# Fitting an antibody to a stress-response barrel protein

An arginine stands out on one helix of this site, a long, charged side chain beside a neighbouring helix rich in small alanines. Both helices belong to our target, a stress-response A/B barrel domain-containing protein from Microbacterium. The binder is an antibody Fv, numbered sequentially along each chain.

Target: MVLFRVRDDVGAASIAAAVTTLHDLGRHVGVVSWAVERSLDERKGVIIAQDGTFADAEAFREWRSSDAHREAADQMARISDWWVADWEQPAT

Starting design: VH: EVQLVQSGGGLVQPGRSLRLSCTASGFALSSYLISWVRQAPGKGLEWVGFIADVENGGTTEYAASVKGRFTISRDDSKSIAYLQMNSLKTEDTAVYYCTRTSPLSDYWGQGTLVTVSS VL: DVVMTQSPLSLPVTPGEPASISCRSSQSLLSSNDSDFVDWYLQKPGQSPQLLIYLLNNRASGVPDRFSGSGSGTDFTLKISRVEAEDVGVYYCMQETPDSQITFGPGTKVDIK

A model of the two together, with the target as the first chain:
Amino acid sequence: MVLFRVRDDVGAASIAAAVTTLHDLGRHVGVVSWAVERSLDERKGVIIAQDGTFADAEAFREWRSSDAHREAADQMARISDWWVADWEQPAT
Amino acid sequence: EVQLVQSGGGLVQPGRSLRLSCTASGFALSSYLISWVRQAPGKGLEWVGFIADVENGGTTEYAASVKGRFTISRDDSKSIAYLQMNSLKTEDTAVYYCTRTSPLSDYWGQGTLVTVSS
Amino acid sequence: DVVMTQSPLSLPVTPGEPASISCRSSQSLLSSNDSDFVDWYLQKPGQSPQLLIYLLNNRASGVPDRFSGSGSGTDFTLKISRVEAEDVGVYYCMQETPDSQITFGPGTKVDIK
Repeated sequence: MVLFRVRDDVGAASIAAAVTTLHDLGRHVGVVSWAVERSLDERKGVIIAQDGTFADAEAFREWRSSDAHREAADQMARISDWWVADWEQPAT
Repeated sequence: EVQLVQSGGGLVQPGRSLRLSCTASGFALSSYLISWVRQAPGKGLEWVGFIADVENGGTTEYAASVKGRFTISRDDSKSIAYLQMNSLKTEDTAVYYCTRTSPLSDYWGQGTLVTVSS
Repeated sequence: DVVMTQSPLSLPVTPGEPASISCRSSQSLLSSNDSDFVDWYLQKPGQSPQLLIYLLNNRASGVPDRFSGSGSGTDFTLKISRVEAEDVGVYYCMQETPDSQITFGPGTKVDIK
């Protein structure tokens, strides 16, 4: 899970482009579920939440090492700061 | 295939109104910011305004030169974006493009000529 | 309002040689991270504009690696390492301001001499 805090000096068209990039990042074959949402609470600025679930740790590593991920991370680094929380889910 | 097909241009007298249409195919219009950009004959590109995607609240922004006279809207059920141009002036004469704003892909309509002349 | 300028406004080129186009904005759009939002567009004769470079230095899909972008603050550059005949047209830089205004440069016409 990632929370992106978009800087205050970023215009609406640039935010929209970033959201599109994050949506497309979830089209990787190993992704089980993917959500990108703009937070309704903006008291601390514009927040974009990315929540992805992967089939297994190998799928996650392949996704994270992809060119698409690198390009998306570079774009988000230009317009935001972020926090990452990743965990493994128990097998059922 | 992503396409933006434009219609609605023509010759109009100063002070009159005209509505341009931009029909999207190959993507969900509601998911994308749509910009209007114009180019006067022999001149450079000038941004007119945009309408944000639904996730970003569908908000509109306009260039100072058209604010209060032009209105951008969309009908997502018909996959059409509109540019309503009121109180037209001769300096509004241009080819008008609709475009799906970058960075993932840049698709532009074919352009529609609007001529504002007596 | 941000004003974008370009230099040169007309650039005659010889195929196979490098070319460089400058873009300058009237104010810095960046804060502490020094990241700029400069895009570059090419309008070939008789065509709609096409995206070349987004976010300063990222090539759009299908754009050859002879195109590169660089710069910071108010000064930006588009370089073509080896000009080809298909590269003729008008090149525009573009920025979005913090108040969501979009501004194009006046364009640089690249033509074969």

The arginine is the target's Arg78, and the alanine-rich helix begins at its Ala12. Each mutant is built on the best design so far and compared with it. Every structure and outcome here is a computer prediction, not a laboratory measurement.

## 1. What does light-chain P98Y do?

Result: Predicted binding is unchanged. Proline and tyrosine both rest against the target's Asp9. The larger ring finds no new partner from this CDR-L3 position, so proline stays.

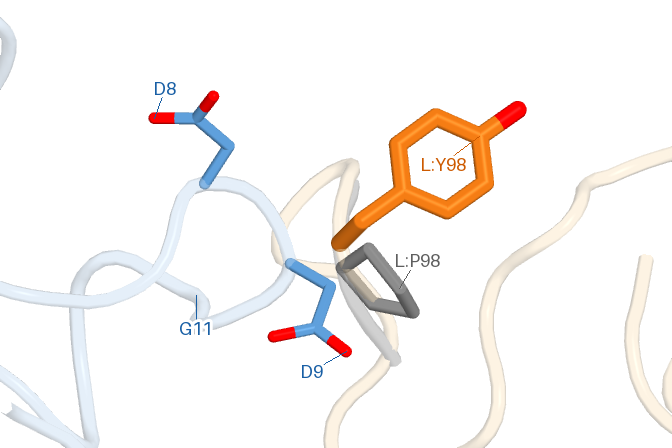
Light-chain P98Y near target Asp8, Asp9 and Gly11, with the old side chain gray, the new one orange and target residues blue. Each close-up shows one of several predicted models, with close polar atoms joined by dashes; the discussion ignores those that don't recur across predictions.

## 2. How does heavy-chain L33K fare?

Result: Predicted affinity is much lower, and the mutant has no reliable pose. Leu33 in CDR-H1 covers the target's Ala13 and Ala16. Their methyl groups offer nothing to offset a charge, which probably makes lysine a poor neighbour.

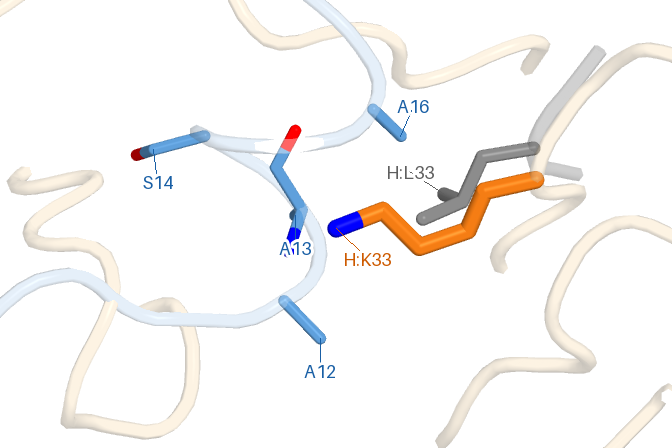
Heavy-chain L33K laid onto the earlier pose, with target Ala12, Ala13, Ser14 and Ala16.

## 3. What follows from heavy-chain L104G?

Result: Predicted affinity holds about level. Glycine gives up the contact between this CDR-H3 leucine and the target's Thr21, while heavy-chain Pro103 picks up target Gln75. The leucine seems dispensable, but with no gain from removing it, it stays.

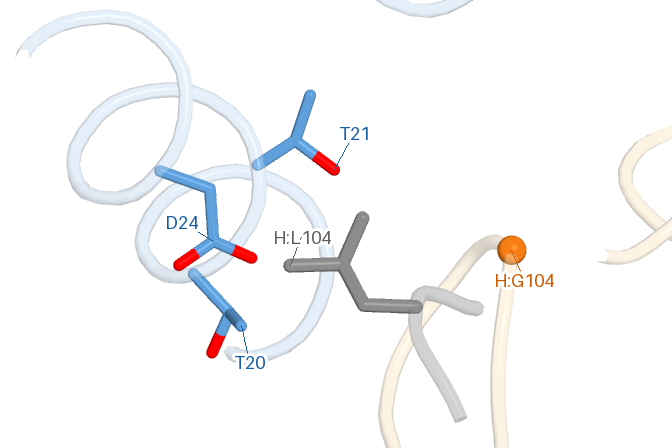
Heavy-chain L104G beside target Thr20, Thr21 and Asp24.

## 4. What about heavy-chain L33P + L104F with light-chain L56Y?

Result: Predicted binding is sharply reduced, with no dependable pose. The original leucines meet the target at Ala13 and Ala16, at Thr21 and, faintly, at Arg78, respectively. Proline could disturb both the backbone and the alanine contact, but either new aromatic ring might also contribute.

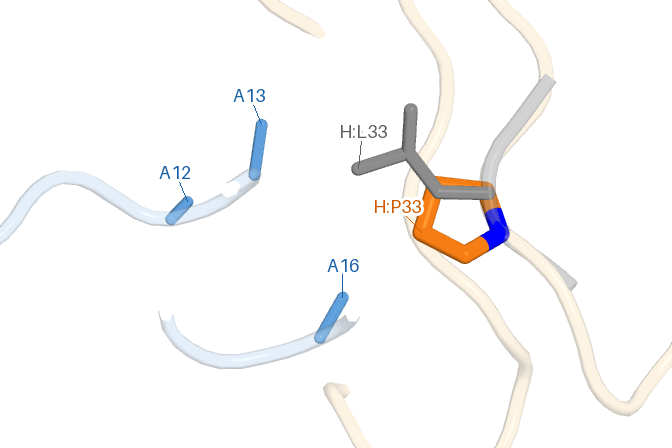
Heavy-chain L33P laid onto the earlier pose, with target Ala12, Ala13 and Ala16.

## 5. How does heavy-chain N56V combine with light-chain S35W + F37Y?

Result: Predicted affinity is far lower, and the model cannot place the antibody with confidence. Heavy-chain Asn56 normally hydrogen-bonds to target Arg38. In CDR-L1, Ser35 bonds to the backbone of target Arg78, and Phe37 lies against target Val10 and Ile79. Losing small polar partners may be costly, though no replacement is isolated here.

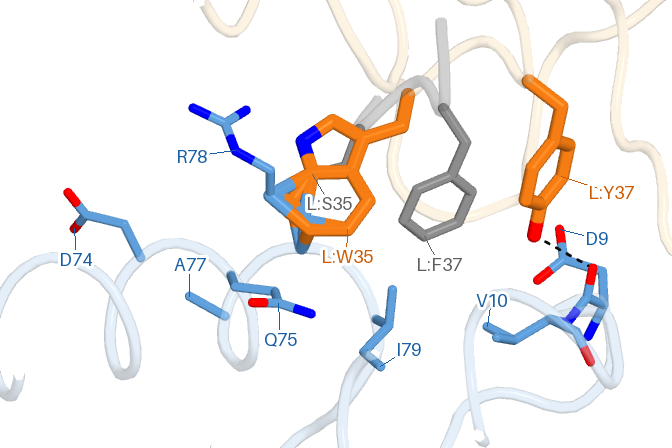
Light-chain S35W + F37Y with target Asp9, Val10, Asp74, Gln75, Ala77, Arg78 and Ile79.

## 6. What happens with light-chain E96R?

Result: Predicted binding is reduced, and the pose becomes uncertain. Glu96 in CDR-L3 hydrogen-bonds to the backbone of target Ala12, Ala13 and Ser14, and to the Ser14 side chain. A helix's first turn exposes backbone NH groups and carries a partial positive charge. That likely suits glutamate and disfavors arginine.

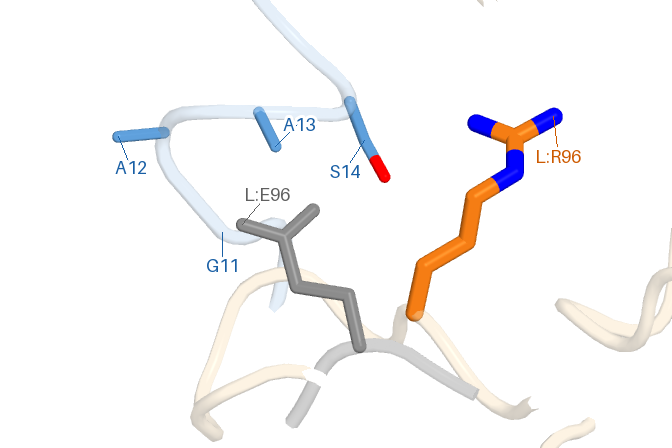
Light-chain E96R laid onto the earlier pose, with target Gly11, Ala12, Ala13 and Ser14.

## 7. Where does light-chain N58S lead?

Result: Predicted binding is improved, and this becomes the best design so far. Asn58 in CDR-L2 only grazes target Asp74 and Arg78, whereas serine hydrogen-bonds to Arg78. Its compact hydroxyl seems well placed.

Heavy-chain contacts appear too and may help: Tyr32 meets target His23, Arg100 forms a salt bridge with target Asp24, and Pro103 reaches target Gln75.

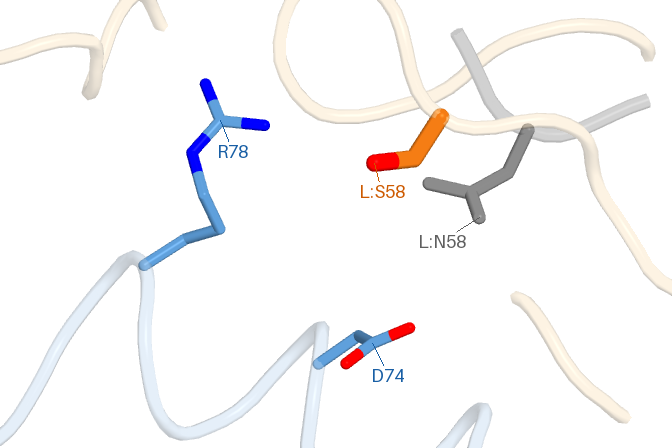
Light-chain N58S beside target Asp74 and Arg78.

## 8. What is the effect of light-chain Y54R + L55A?

Result: Predicted affinity drops steeply, leaving no trustworthy pose. Framework Tyr54 leans on target Gln75, while Leu55 in CDR-L2 covers target Gln75, Arg78 and Ile79. Alanine offers less surface, and the new arginine brings positive charge near Arg78. Either could explain the loss.

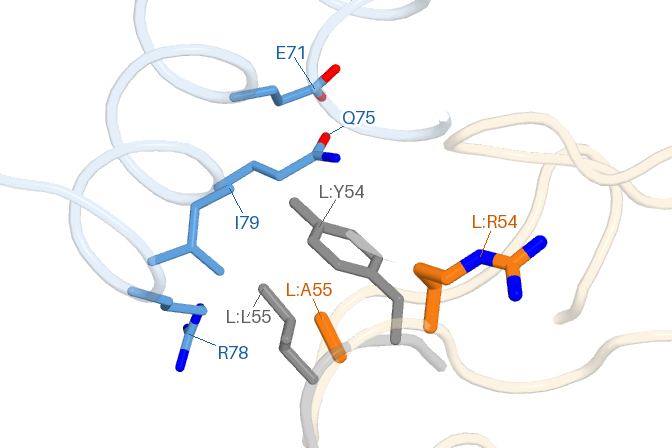
Light-chain Y54R + L55A with target Glu71, Gln75, Arg78 and Ile79.

## 9. How does heavy-chain S31E + S102A + P103F turn out?

Result: Predicted affinity is higher, and all three replacements carry forward. In CDR-H3, Pro103 touches only target Gln75, while phenylalanine also spans Ser14, Ala17 and Ala18. Small side chains like these leave room for a ring, making it a plausible but unproven source of the gain.

Heavy-chain Glu31 and Ala102 make only faint contacts, both near target Thr20. The gain comes despite Tyr32, Arg100 and Leu104 of that chain losing contact with target His23, Asp24 and Thr21, respectively.

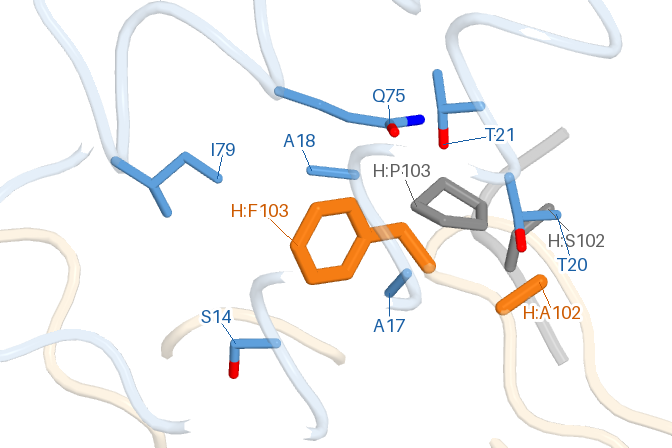
Heavy-chain S102A + P103F with target Ser14, Ala17, Ala18, Thr20, Thr21, Gln75 and Ile79.

## 10. What does heavy-chain D53E do?

Result: Predicted affinity is lower. Both acids merely brush target Ala16 and Val19 from CDR-H2, so local contacts do not explain it. The effect may be indirect, as heavy-chain Phe103 trades target Ala18 and Gln75 for Ala13.

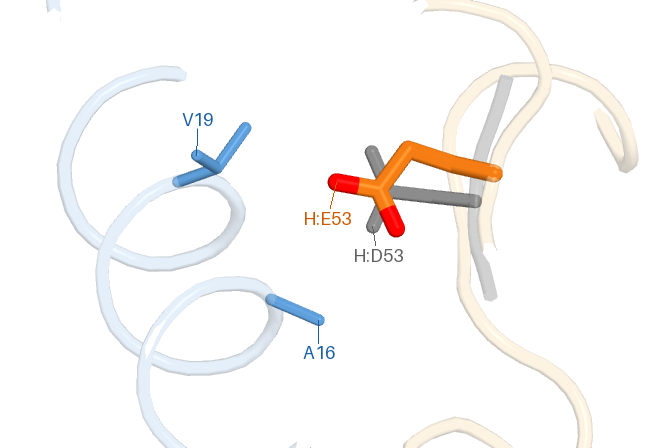
Heavy-chain D53E near target Ala16 and Val19.

## 11. How does heavy-chain E55V fare?

Result: Predicted binding is improved, and valine is kept. Glu55 in CDR-H2 touches target Val19 but sits close to another negative charge, target Glu37. Valine retains Val19 and settles against the target strand at Val36, Glu37 and Arg38. Relieved repulsion and closer packing probably both help. Heavy-chain Glu31 also gains contact with target His23.

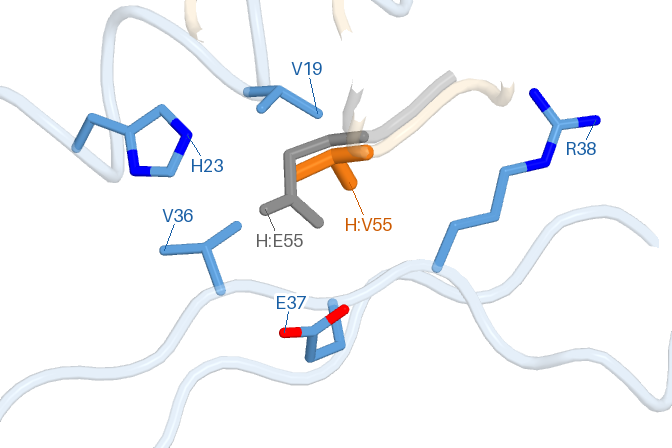
Heavy-chain E55V with target Val19, His23, Val36, Glu37 and Arg38.

## 12. What about light-chain F37Y alone?

Result: Predicted binding is essentially unchanged, so phenylalanine remains. Tyrosine adds a hydrogen bond to target Asp9 and keeps Val10, but lets go of Ser14 and Ile79, apparently an even trade. This points to the other replacements as the trouble in mutant 5, although the background has since changed.

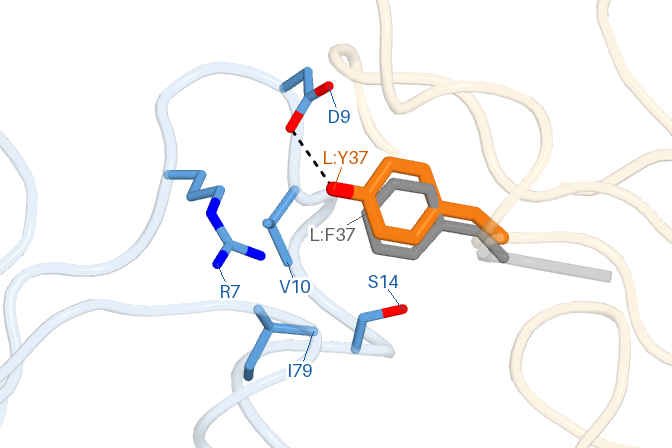
Light-chain F37Y with target Arg7, Asp9, Val10, Ser14 and Ile79.

## 13. What follows from light-chain D36E + N57D?

Result: Predicted affinity stays about the same, and neither replacement is kept. Glu36 forms a salt bridge with target Arg7, where aspartate had no lasting contact. Asp57 turns a hydrogen bond with target Arg78 into another salt bridge. Pulling these charges away from water may cost as much as pairing them returns.

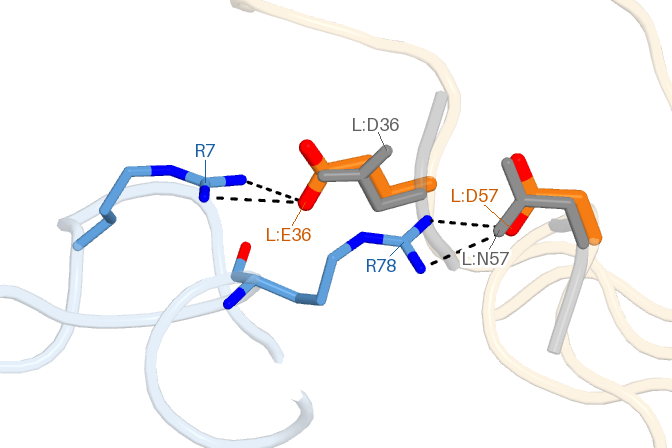
Light-chain D36E + N57D beside target Arg7 and Arg78.

## 14. How does heavy-chain L33N combine with light-chain D36S + S58T?

Result: Predicted binding is greatly reduced. Heavy-chain Asn33 keeps target Ala16 but loses Ala13. Light-chain Thr58 only skims target Arg78, without serine's hydrogen bond, and light-chain position 36 has no stable contact either way. Both losses fit earlier lessons, but their shares cannot be separated.

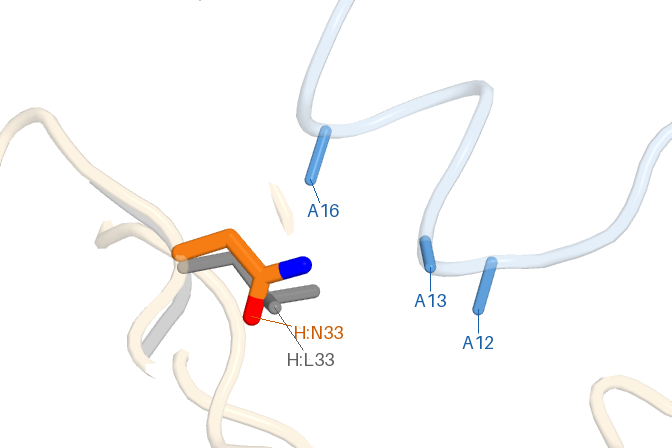
Heavy-chain L33N with target Ala12, Ala13 and Ala16.

## 15. What happens with heavy-chain T101Y + F103W?

Result: Predicted affinity is higher, and the pair joins the best design so far. Thr101 in CDR-H3 hardly reaches target Thr20, whereas tyrosine lies across target Ala13 and Ala17. Trp103 keeps phenylalanine's contacts with target Ala17, Ala18, Gln75 and Ile79 and adds Ser14. Broad rings seem to suit this surface, though neither is tested alone.

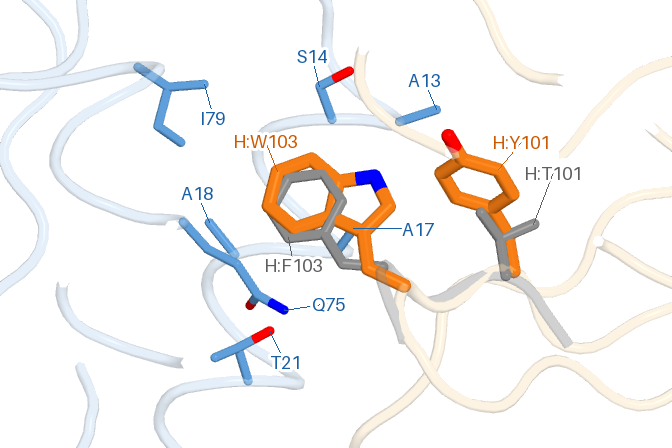
Heavy-chain T101Y + F103W with target Ala13, Ser14, Ala17, Ala18, Thr21, Gln75 and Ile79.

## 16. Where does light-chain L30F + Y54W + E96D lead?

Result: Predicted affinity is much lower. Asp96 keeps the charge but loses hydrogen bonds to the target's Ala12 backbone and Ser14 side chain, suggesting that reach matters too. Trp54 gains contact with target Arg78 but lacks tyrosine's hydrogen bond to Gln75. Position 30 stays marginal beside target Asp9. Either polar loss could be responsible.

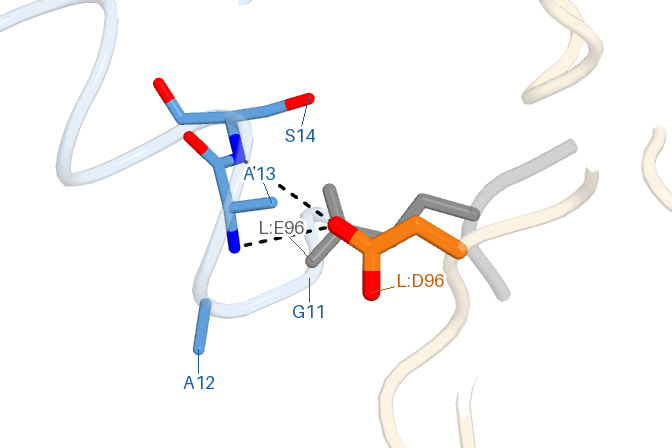
Light-chain E96D beside target Gly11, Ala12, Ala13 and Ser14.

## 17. What is the effect of heavy-chain D53E + W103F with light-chain S31N?

Result: Predicted binding falls substantially. The smaller heavy-chain ring loses target Ala18 and Ile79, and light-chain Asn31 drops a faint contact with target Asp9. Heavy-chain Glu31 also loses target Thr20 and His23, and Val55 loses target Val19. Since D53E was unfavorable alone, the ring cannot take all the blame.

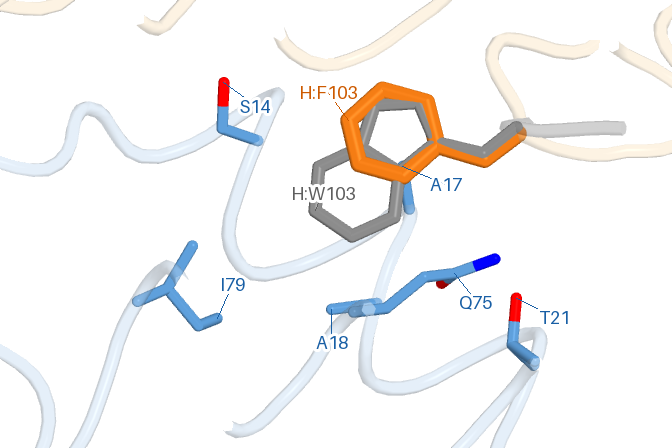
Heavy-chain W103F with target Ser14, Ala17, Ala18, Thr21, Gln75 and Ile79.

## 18. What does light-chain P98S do?

Result: Predicted binding is unchanged, and proline stays. Serine still touches target Asp9, while CDR-L1 gains some contacts and loses others around target Arg7, Asp9 and Arg78. Like mutant 1, this suggests a tolerant position.

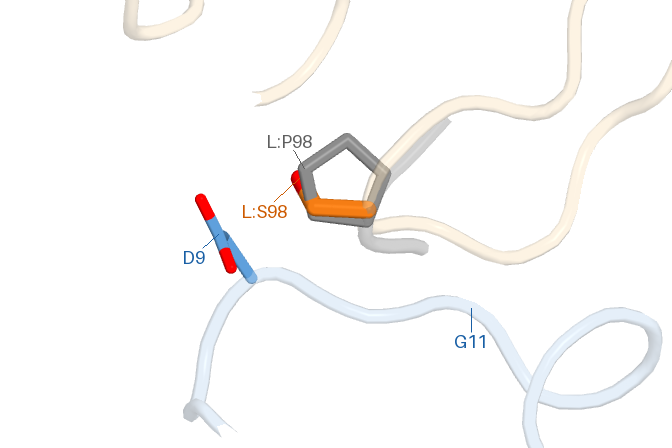
Light-chain P98S near target Asp9 and Gly11.

## What does this target want?

The overall best is mutant 15, carrying heavy-chain S31E + E55V + T101Y + S102A + P103W and light-chain N58S. Its predicted affinity is far higher than the starting design's, and its interface is confidently modelled.

Final design: VH: EVQLVQSGGGLVQPGRSLRLSCTASGFALSEYLISWVRQAPGKGLEWVGFIADVVNGGTTEYAASVKGRFTISRDDSKSIAYLQMNSLKTEDTAVYYCTRYAWLSDYWGQGTLVTVSS VL: DVVMTQSPLSLPVTPGEPASISCRSSQSLLSSNDSDFVDWYLQKPGQSPQLLIYLLNSRASGVPDRFSGSGSGTDFTLKISRVEAEDVGVYYCMQETPDSQITFGPGTKVDIK

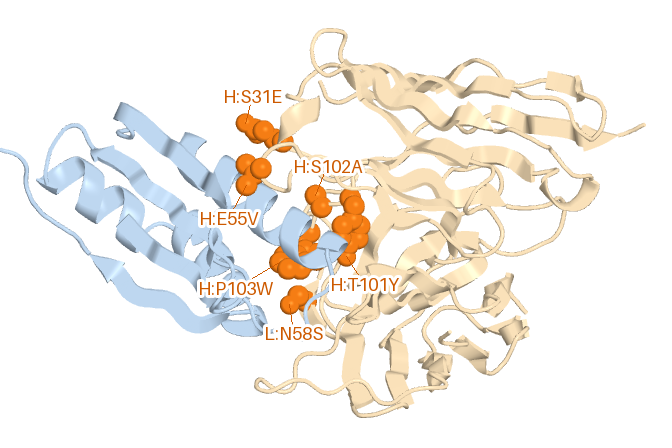
The final complex, with the target pale blue, the binder pale orange and side chains that differ from the start as orange spheres.

The predictions favor nonpolar cover for the target's alanine-rich helix. Heavy-chain Leu33 and Phe50 cover its start, Tyr101 lies along it, and Trp103 bridges to target Gln75 and Ile79. Beside the target strand, heavy-chain position 55 prefers valine to glutamate. At the margin, heavy-chain Glu31 pairs with target Arg27, though its own contribution is untested.

Polar contacts appear to need precise reach. The predictions favor light-chain Glu96 at the helix's first turn and a small hydroxyl, light-chain Ser58, at target Arg78. Light-chain Tyr54 and Leu55 also look worth preserving against target Gln75 and Arg78.

They disfavor positive charge at heavy-chain 33 or light-chain 96, a longer acid at heavy-chain 53, and a like charge beside target Glu37. Extra salt bridges to target Arg7 and Arg78 bring no predicted gain, and neither do the replacements tried at light-chain 98.